# Nanobody edits at the strand surface of PilP

An arginine, with its long side chain and positive charge, stands out among the alanine, valine, leucine and histidine residues at this site on pilus assembly protein PilP from Rhodobacterales. The binder is a 115-residue nanobody, numbered sequentially rather than by an antibody scheme. All structures and binding effects here are predictions; no binder was made or tested.

Target: MSKADKTTPPTAQTQSAATLTDKLPLNGVTLLGTVVAGQASRALIRMSNGRVQQVHLGDRLGDATIAAIEPGLIHMVRNGEAQRLAMP

Starting nanobody: QVQLQESGGGLVQAGGSLRLSCAVSGITFSLLVMYWYRQAPGKQRELVAIISVDGRETYADSAKGRFTISRDNTKNTVYLQMDNLKPEDTAVYYCNAFRNFRDYWGQGTQVTVSS

Backbone model:
Amino acid sequence: MSKADKTTPPTAQTQSAATLTDKLPLNGVTLLGTVVAGQASRALIRMSNGRVQQVHLGDRLGDATIAAIEPGLIHMVRNGEAQRLAMP
Amino acid sequence: QVQLQESGGGLVQAGGSLRLSCAVSGITFSLLVMYWYRQAPGKQRELVAIISVDGRETYADSAKGRFTISRDNTKNTVYLQMDNLKPEDTAVYYCNAFRNFRDYWGQGTQVTVSS
Repeated sequence: MSKADKTTPPTAQTQSAATLTDKLPLNGVTLLGTVVAGQASRALIRMSNGRVQQVHLGDRLGDATIAAIEPGLIHMVRNGEAQRLAMP
Repeated sequence: QVQLQESGGGLVQAGGSLRLSCAVSGITFSLLVMYWYRQAPGKQRELVAIISVDGRETYADSAKGRFTISRDNTKNTVYLQMDNLKPEDTAVYYCNAFRNFRDYWGQGTQVTVSS
């Protein structure tokens, strides 16, 4: 089994979808923006229901934990696996 | 150009400790989010820990309470302190960085924990 099934963003099959949006938003979640300000770094996320939520380092987003925030990219851990979400 | 090089692995008895290092060159280290992964023979590579640019640590469940990730930006190095080691921690340990949509991997360092 390809490791991509355990890595998010997804592997070859989902890479086809990701080439349409740079990075396929999992479960309908979209990264709208990041503010990099050290420990005060935060990200704006559009959830699948359309609501916008702000998260900081260490916050939960669903069952994922926000591990790092960079310009245009967040790093998360979900179910023991690293996941990355980039702005479209 | 970009090089990640792990060191500090070896053979240790259960209950012992090891400190792994990963030296980074060819890229601005202070801007990198750094990861440690491990891979035991015949198993998939699994996450151990992540450290943010600002030093925030995030651990997989298997590492919590026993392992500590840290970084020293003056030495361009990320560390993994592993305490109370168990035979199931036996694996090749890899450091990893993601930058400009590319993953960079080291060659790995072997950790073997005997009972």

The nanobody's CDR1 meets target A68, H75, A82 and R84, while CDR3 reaches L73 and R84. CDR2 covers target A67, A68 and V77 and extends to G38, L57 and G58. Each mutant is made from, and compared with, the baseline: the best design so far, initially the starting nanobody.

## T58W

Binder T58, in CDR2, rests against target A67 and V77. The predicted effect of tryptophan here is negative. W58 keeps both partners, but the pose shifts: binder F101 gains target A86, while binder I50 and S52 lose their packing. The large ring probably displaces its neighbors.

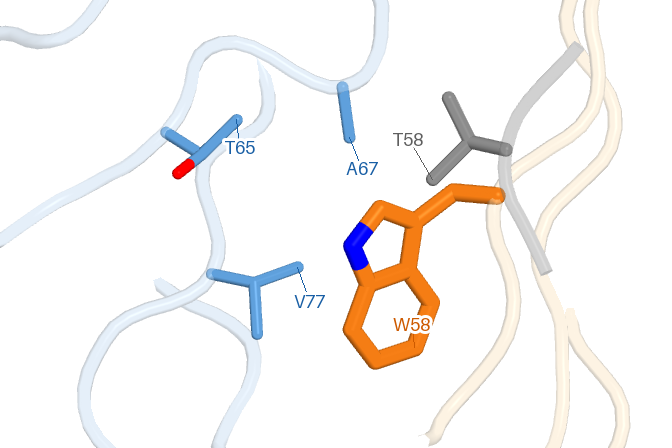
T58W near target T65, A67 and V77, with the old side chain gray, the new one orange and target residues blue. Only one of the repeated predictions is pictured each time, with dashes for its possible hydrogen bonds; a bond that most other predictions lack is treated as absent in the text.

## Y35E, S52N and D103Y

Binder Y35 (CDR1) hydrogen-bonds to target H75 and R84 and packs against both and A82. Binder S52 (CDR2) touches A68, and D103 (CDR3) forms a salt bridge with R84. Together, the edits are expected to reduce affinity sharply. No reliable pose emerges; changing two partners of R84 at once may be responsible, but no edit is isolated.

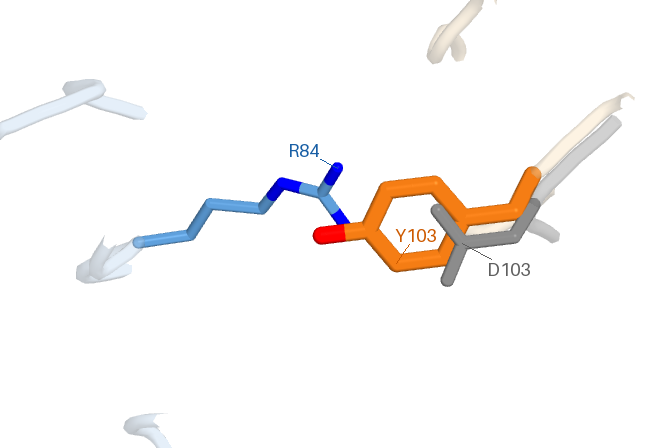
D103Y beside target R84, with the mutant overlaid on the baseline pose.

## F98M

In CDR3, binder F98 lies against target L73 and R84. Methionine has a strongly negative predicted effect. M98 retains only R84, although binder F101 reaches target A86 in the shifted pose. A flat ring likely spans the leucine and arginine better than a flexible chain.

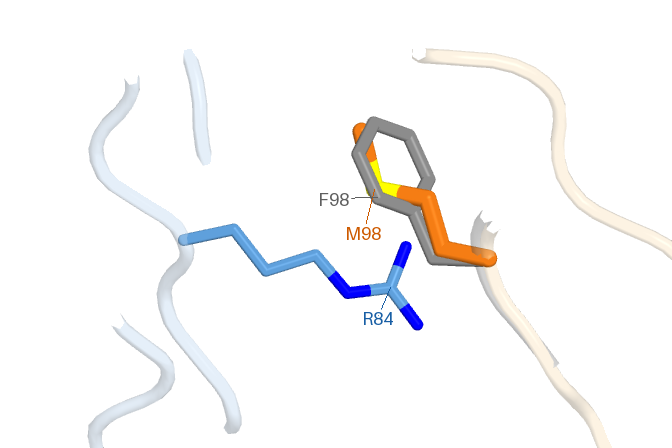
F98M and target R84, with the old binder overlaid on the new pose.

## I50L

Binder I50, in CDR2, contacts target A67 and V77. Its isomer leucine is expected to reduce affinity greatly. Both contacts survive, but the nanobody moves, separating binder L47 from target A82, S52 from A68, and R56 from G58. Side-chain shape here seems to govern how the surrounding residues sit.

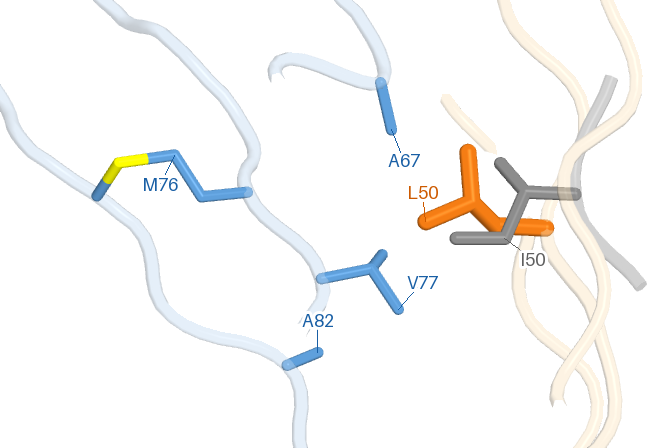
I50L among target A67, M76, V77 and A82.

## T58V

This edit swaps a hydroxyl for a methyl group in binder T58, against target A67 and V77. The predicted effect is negative. V58 keeps both contacts, and a shifted pose brings binder F98 onto target H75. The contacts do not explain the loss.

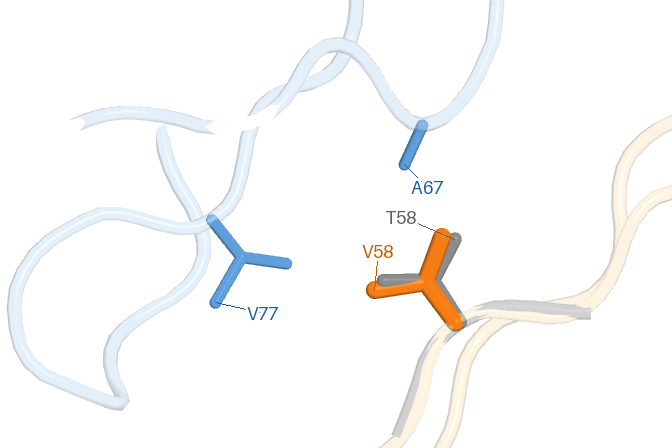
T58V with target A67 and V77, the old binder overlaid on the new pose.

## V33H

Binder V33, in CDR1, sits against target A68 and H75. Histidine is expected to reduce affinity substantially. The complex cannot be modelled with confidence, perhaps because a larger, polar side chain fits poorly in this close nonpolar contact.

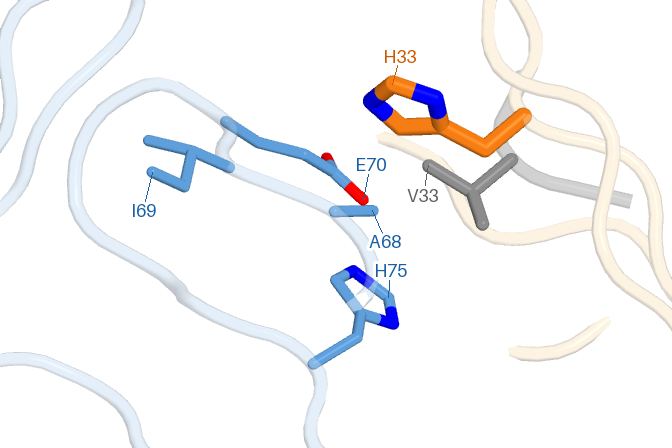
V33H near target A68, I69, E70 and H75.

## Y35F, T58S and F101L

Binder Y35 hydrogen-bonds to target H75 and R84, T58 meets A67 and V77, and F101 (CDR3) grazes A86. For this mutant, the predicted effect is strongly negative. Its placement is uncertain. Losing the tyrosine hydroxyl is a plausible cause, though the other edits may contribute.

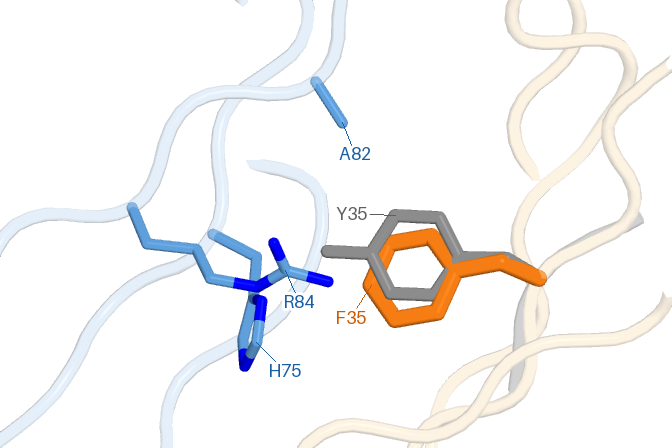
Y35F with target H75, A82 and R84.

## T58S, F98M and F101W

Binder T58 touches target A67 and V77, F98 covers L73 and R84, and F101 only brushes A86. A large reduction in affinity is expected from the combination. No dependable pose results. F98M is already strongly unfavorable alone and could account for this, leaving the other edits unresolved.

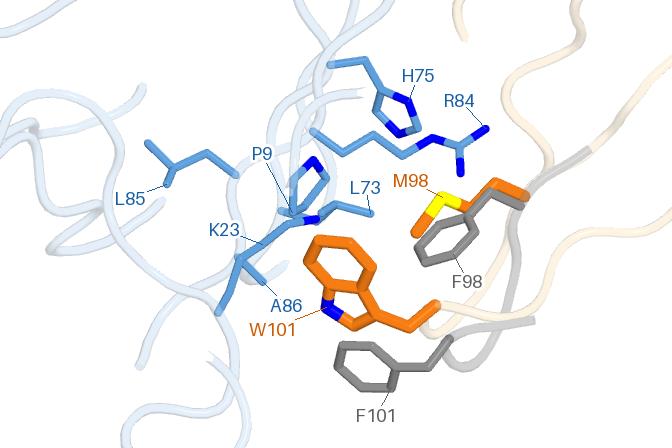
F98M and F101W overlaid on the baseline pose, near target residues including L73, H75, R84 and A86.

## V33N

Asparagine replaces binder V33, which contacts target A68 and H75. The predicted effect is negative and large. As with histidine, the binding position is unclear, suggesting that this spot prefers a compact nonpolar group.

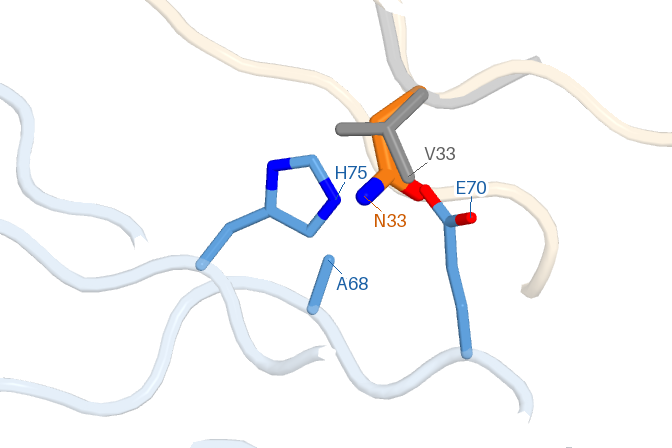
V33N overlaid on the baseline pose, beside target A68, E70 and H75.

## T58I

Binder T58, lying on target A67 and V77, becomes isoleucine. This is expected to reduce affinity considerably. The mutant has no convincing pose. Size alone cannot be the explanation, since the larger tryptophan costs less.

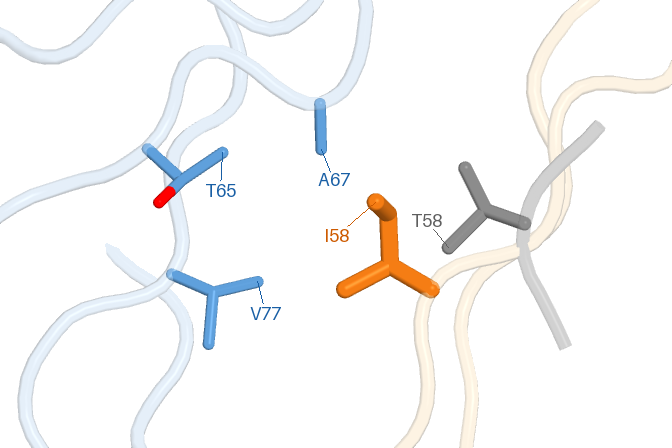
T58I near target T65, A67 and V77.

## R56F

Binder R56, in CDR2, packs against target L57 and G58. With phenylalanine, the predicted effect is positive, and this mutant becomes the baseline. F56 keeps both partners; as the pose adjusts, binder F101 gains target A86 and binder L47 leaves target A82. An uncharged ring probably suits the leucine and flat glycine backbone better than a flexible, charged chain.

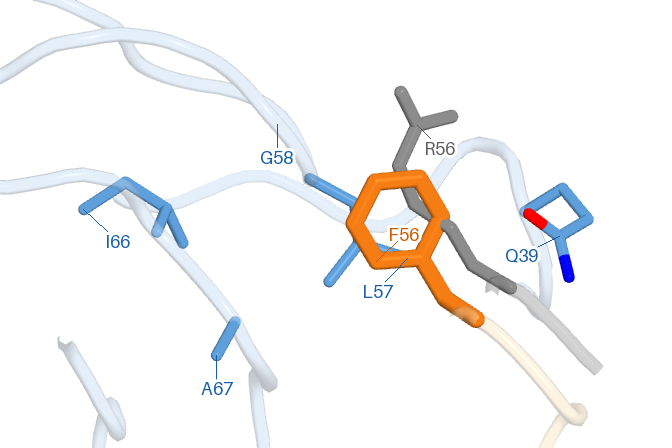
R56F with target Q39, L57, G58, I66 and A67.

## T58F

Binder T58 still contacts target A67 and V77 in the new baseline. Phenylalanine is expected to reduce affinity markedly. F58 adds target T65, and binder F56 gains A67, but the pose changes. These extra contacts apparently do not compensate for the repositioning.

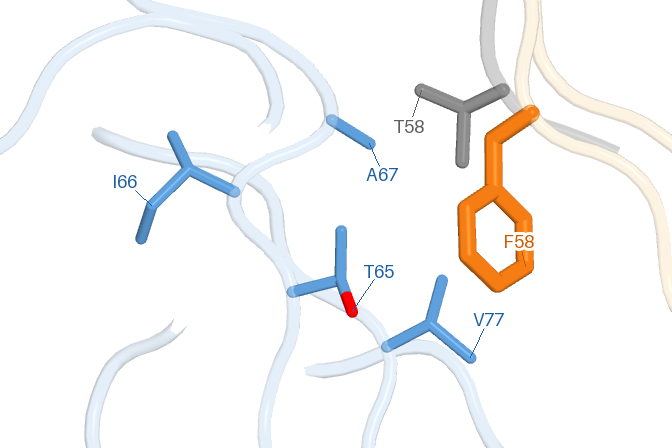
T58F among target T65, I66, A67 and V77.

## I50E

Binder I50 now packs only against target A67. Glutamate here has a strongly negative predicted effect. No trustworthy pose is found, possibly because a carboxylate is costly to bury against a nonpolar surface.

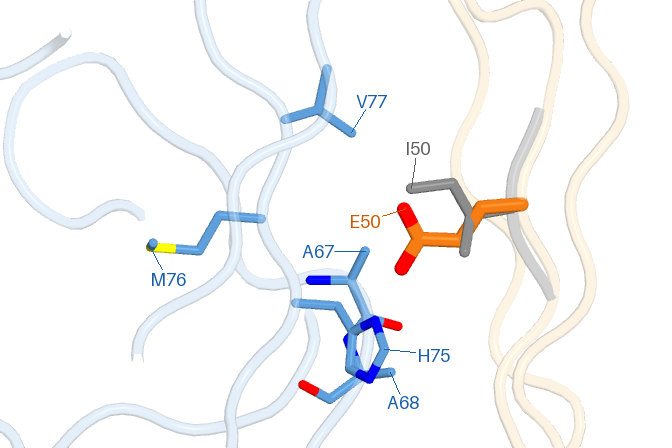
I50E overlaid on the baseline pose, near target A67, A68, H75, M76 and V77.

## I50H

Histidine takes the place of binder I50 against target A67. The edit is expected to reduce affinity severely. The docking is uncertain; a flat, polar ring presumably cannot reproduce the fit of isoleucine.

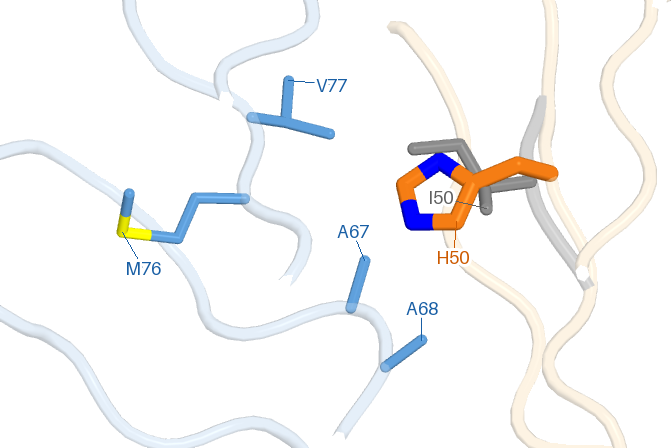
I50H overlaid on the baseline pose, near target A67, A68, M76 and V77.

## F56I, R99S and D103V

Binder F56 covers target L57 and G58, R99 (CDR3) skims E70, and D103 pairs with R84. Their combined replacement has a large negative predicted effect. In the shifted pose, I56 touches target Q39 instead, S99 has no persistent partner, V103 scarcely reaches R84, and binder F101 leaves A86. Lost ring packing and lost charge interactions could both contribute.

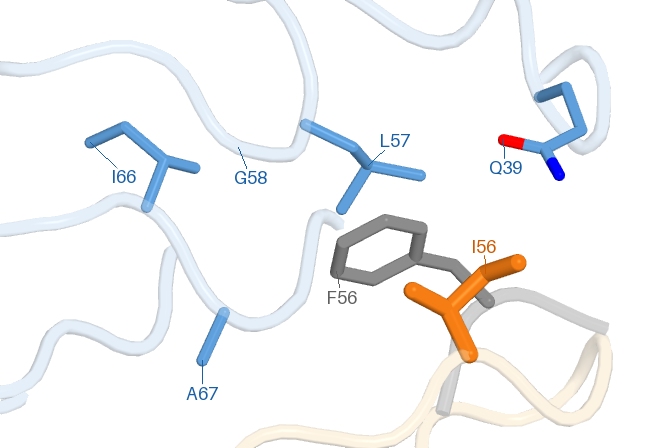
F56I with target Q39, L57, G58, I66 and A67.

## I50Y

Binder I50, in contact with target A67, becomes tyrosine. The expected result is a steep reduction in affinity. The pose is again unresolved, plausibly through crowding. Taken with leucine, glutamate and histidine, this suggests a narrow preference for isoleucine's shape and nonpolar character.

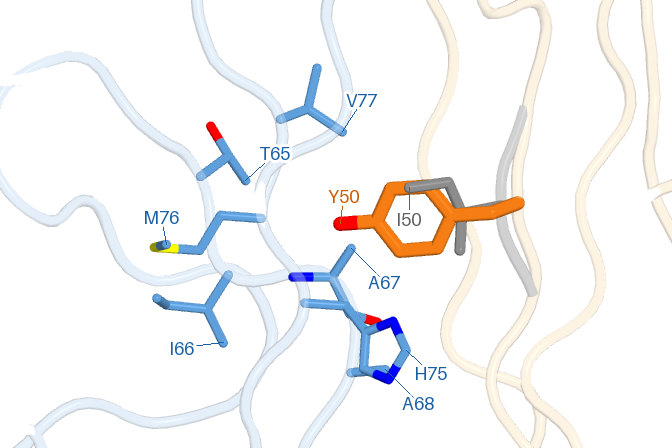
I50Y overlaid on the baseline pose, near target residues including A67, A68, H75 and V77.

## D54A, E57A and D103N

Binder D54 (CDR2) touches target G38 and hydrogen-bonds through its backbone to Q39. Binder E57 (CDR2) has no lasting target contact, and D103 forms the salt bridge with R84. The mutant is expected to enhance affinity, and all three edits enter the baseline. The pose shifts, A54 preserves both interactions, and A57 remains without a partner. N103 gives up the salt bridge and hydrogen-bonds to target D5. Removing three negative charges may ease the approach to acidic target residues, but no single edit can be credited.

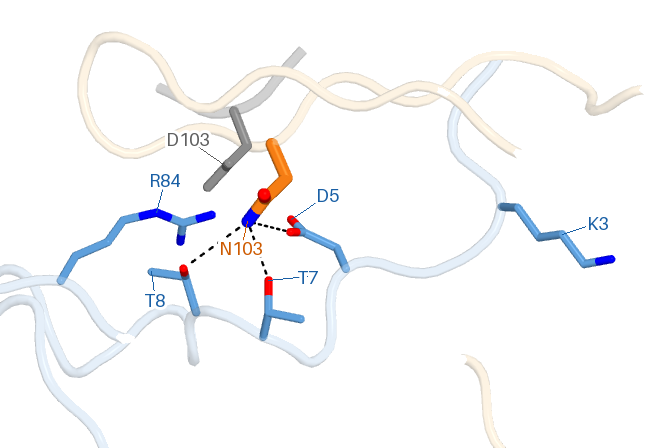
D103N with target K3, D5, T7, T8 and R84.

## Y35H

Binder Y35 hydrogen-bonds to target H75 and R84 and packs against H75 and A82. For histidine, the predicted effect is negative. H35 only grazes those three residues, although binder F98 gains H75 as the pose moves. The shorter side chain probably cannot match the reach of the tyrosine hydroxyl.

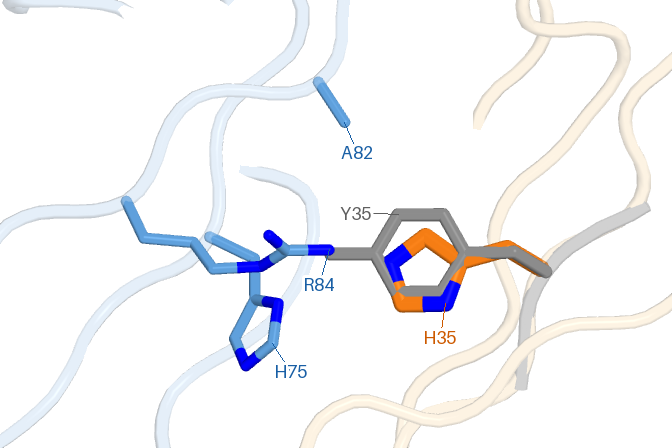
Y35H with target H75, A82 and R84.

## The resulting design

The best design carries D54A, R56F, E57A and D103N. Its interface is modelled with confidence, and it is expected to enhance affinity greatly over the starting nanobody.

Final nanobody: QVQLQESGGGLVQAGGSLRLSCAVSGITFSLLVMYWYRQAPGKQRELVAIISVAGFATYADSAKGRFTISRDNTKNTVYLQMDNLKPEDTAVYYCNAFRNFRNYWGQGTQVTVSS

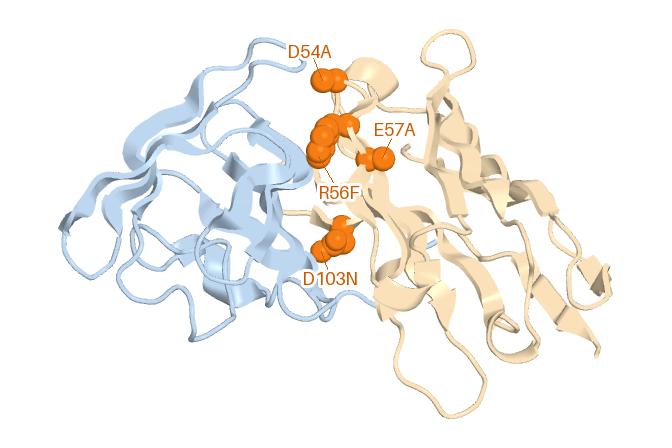
The whole final complex, with the target pale blue, the binder pale orange and side chains that differ from the start as orange spheres.

## What the predictions favor against PilP

At the center, the predictions favor binder Y35, whose hydroxyl can hydrogen-bond to target H75 and R84, and aromatic F98 across target L73 and R84. The nonpolar patch of target A67, A68 and V77 favors compact, closely fitted side chains: valine at binder position 33, isoleucine at 50 and threonine at 58, supported by L47 and S52.

At the edge, binder position 56 favors phenylalanine over arginine against target L57 and G58. Alanines at binder 54 and 57 with asparagine at 103 are favored as a set, so the salt bridge to target R84 appears dispensable in that context.

The changes to avoid are polar residues at binder 33 or 50, shorter side chains at 35, loss of the ring at 98, and bulkier or greasier residues at 58. Even near matches such as I50L and T58V are predicted to weaken binding, so preserving the fit appears to matter more than adding contacts.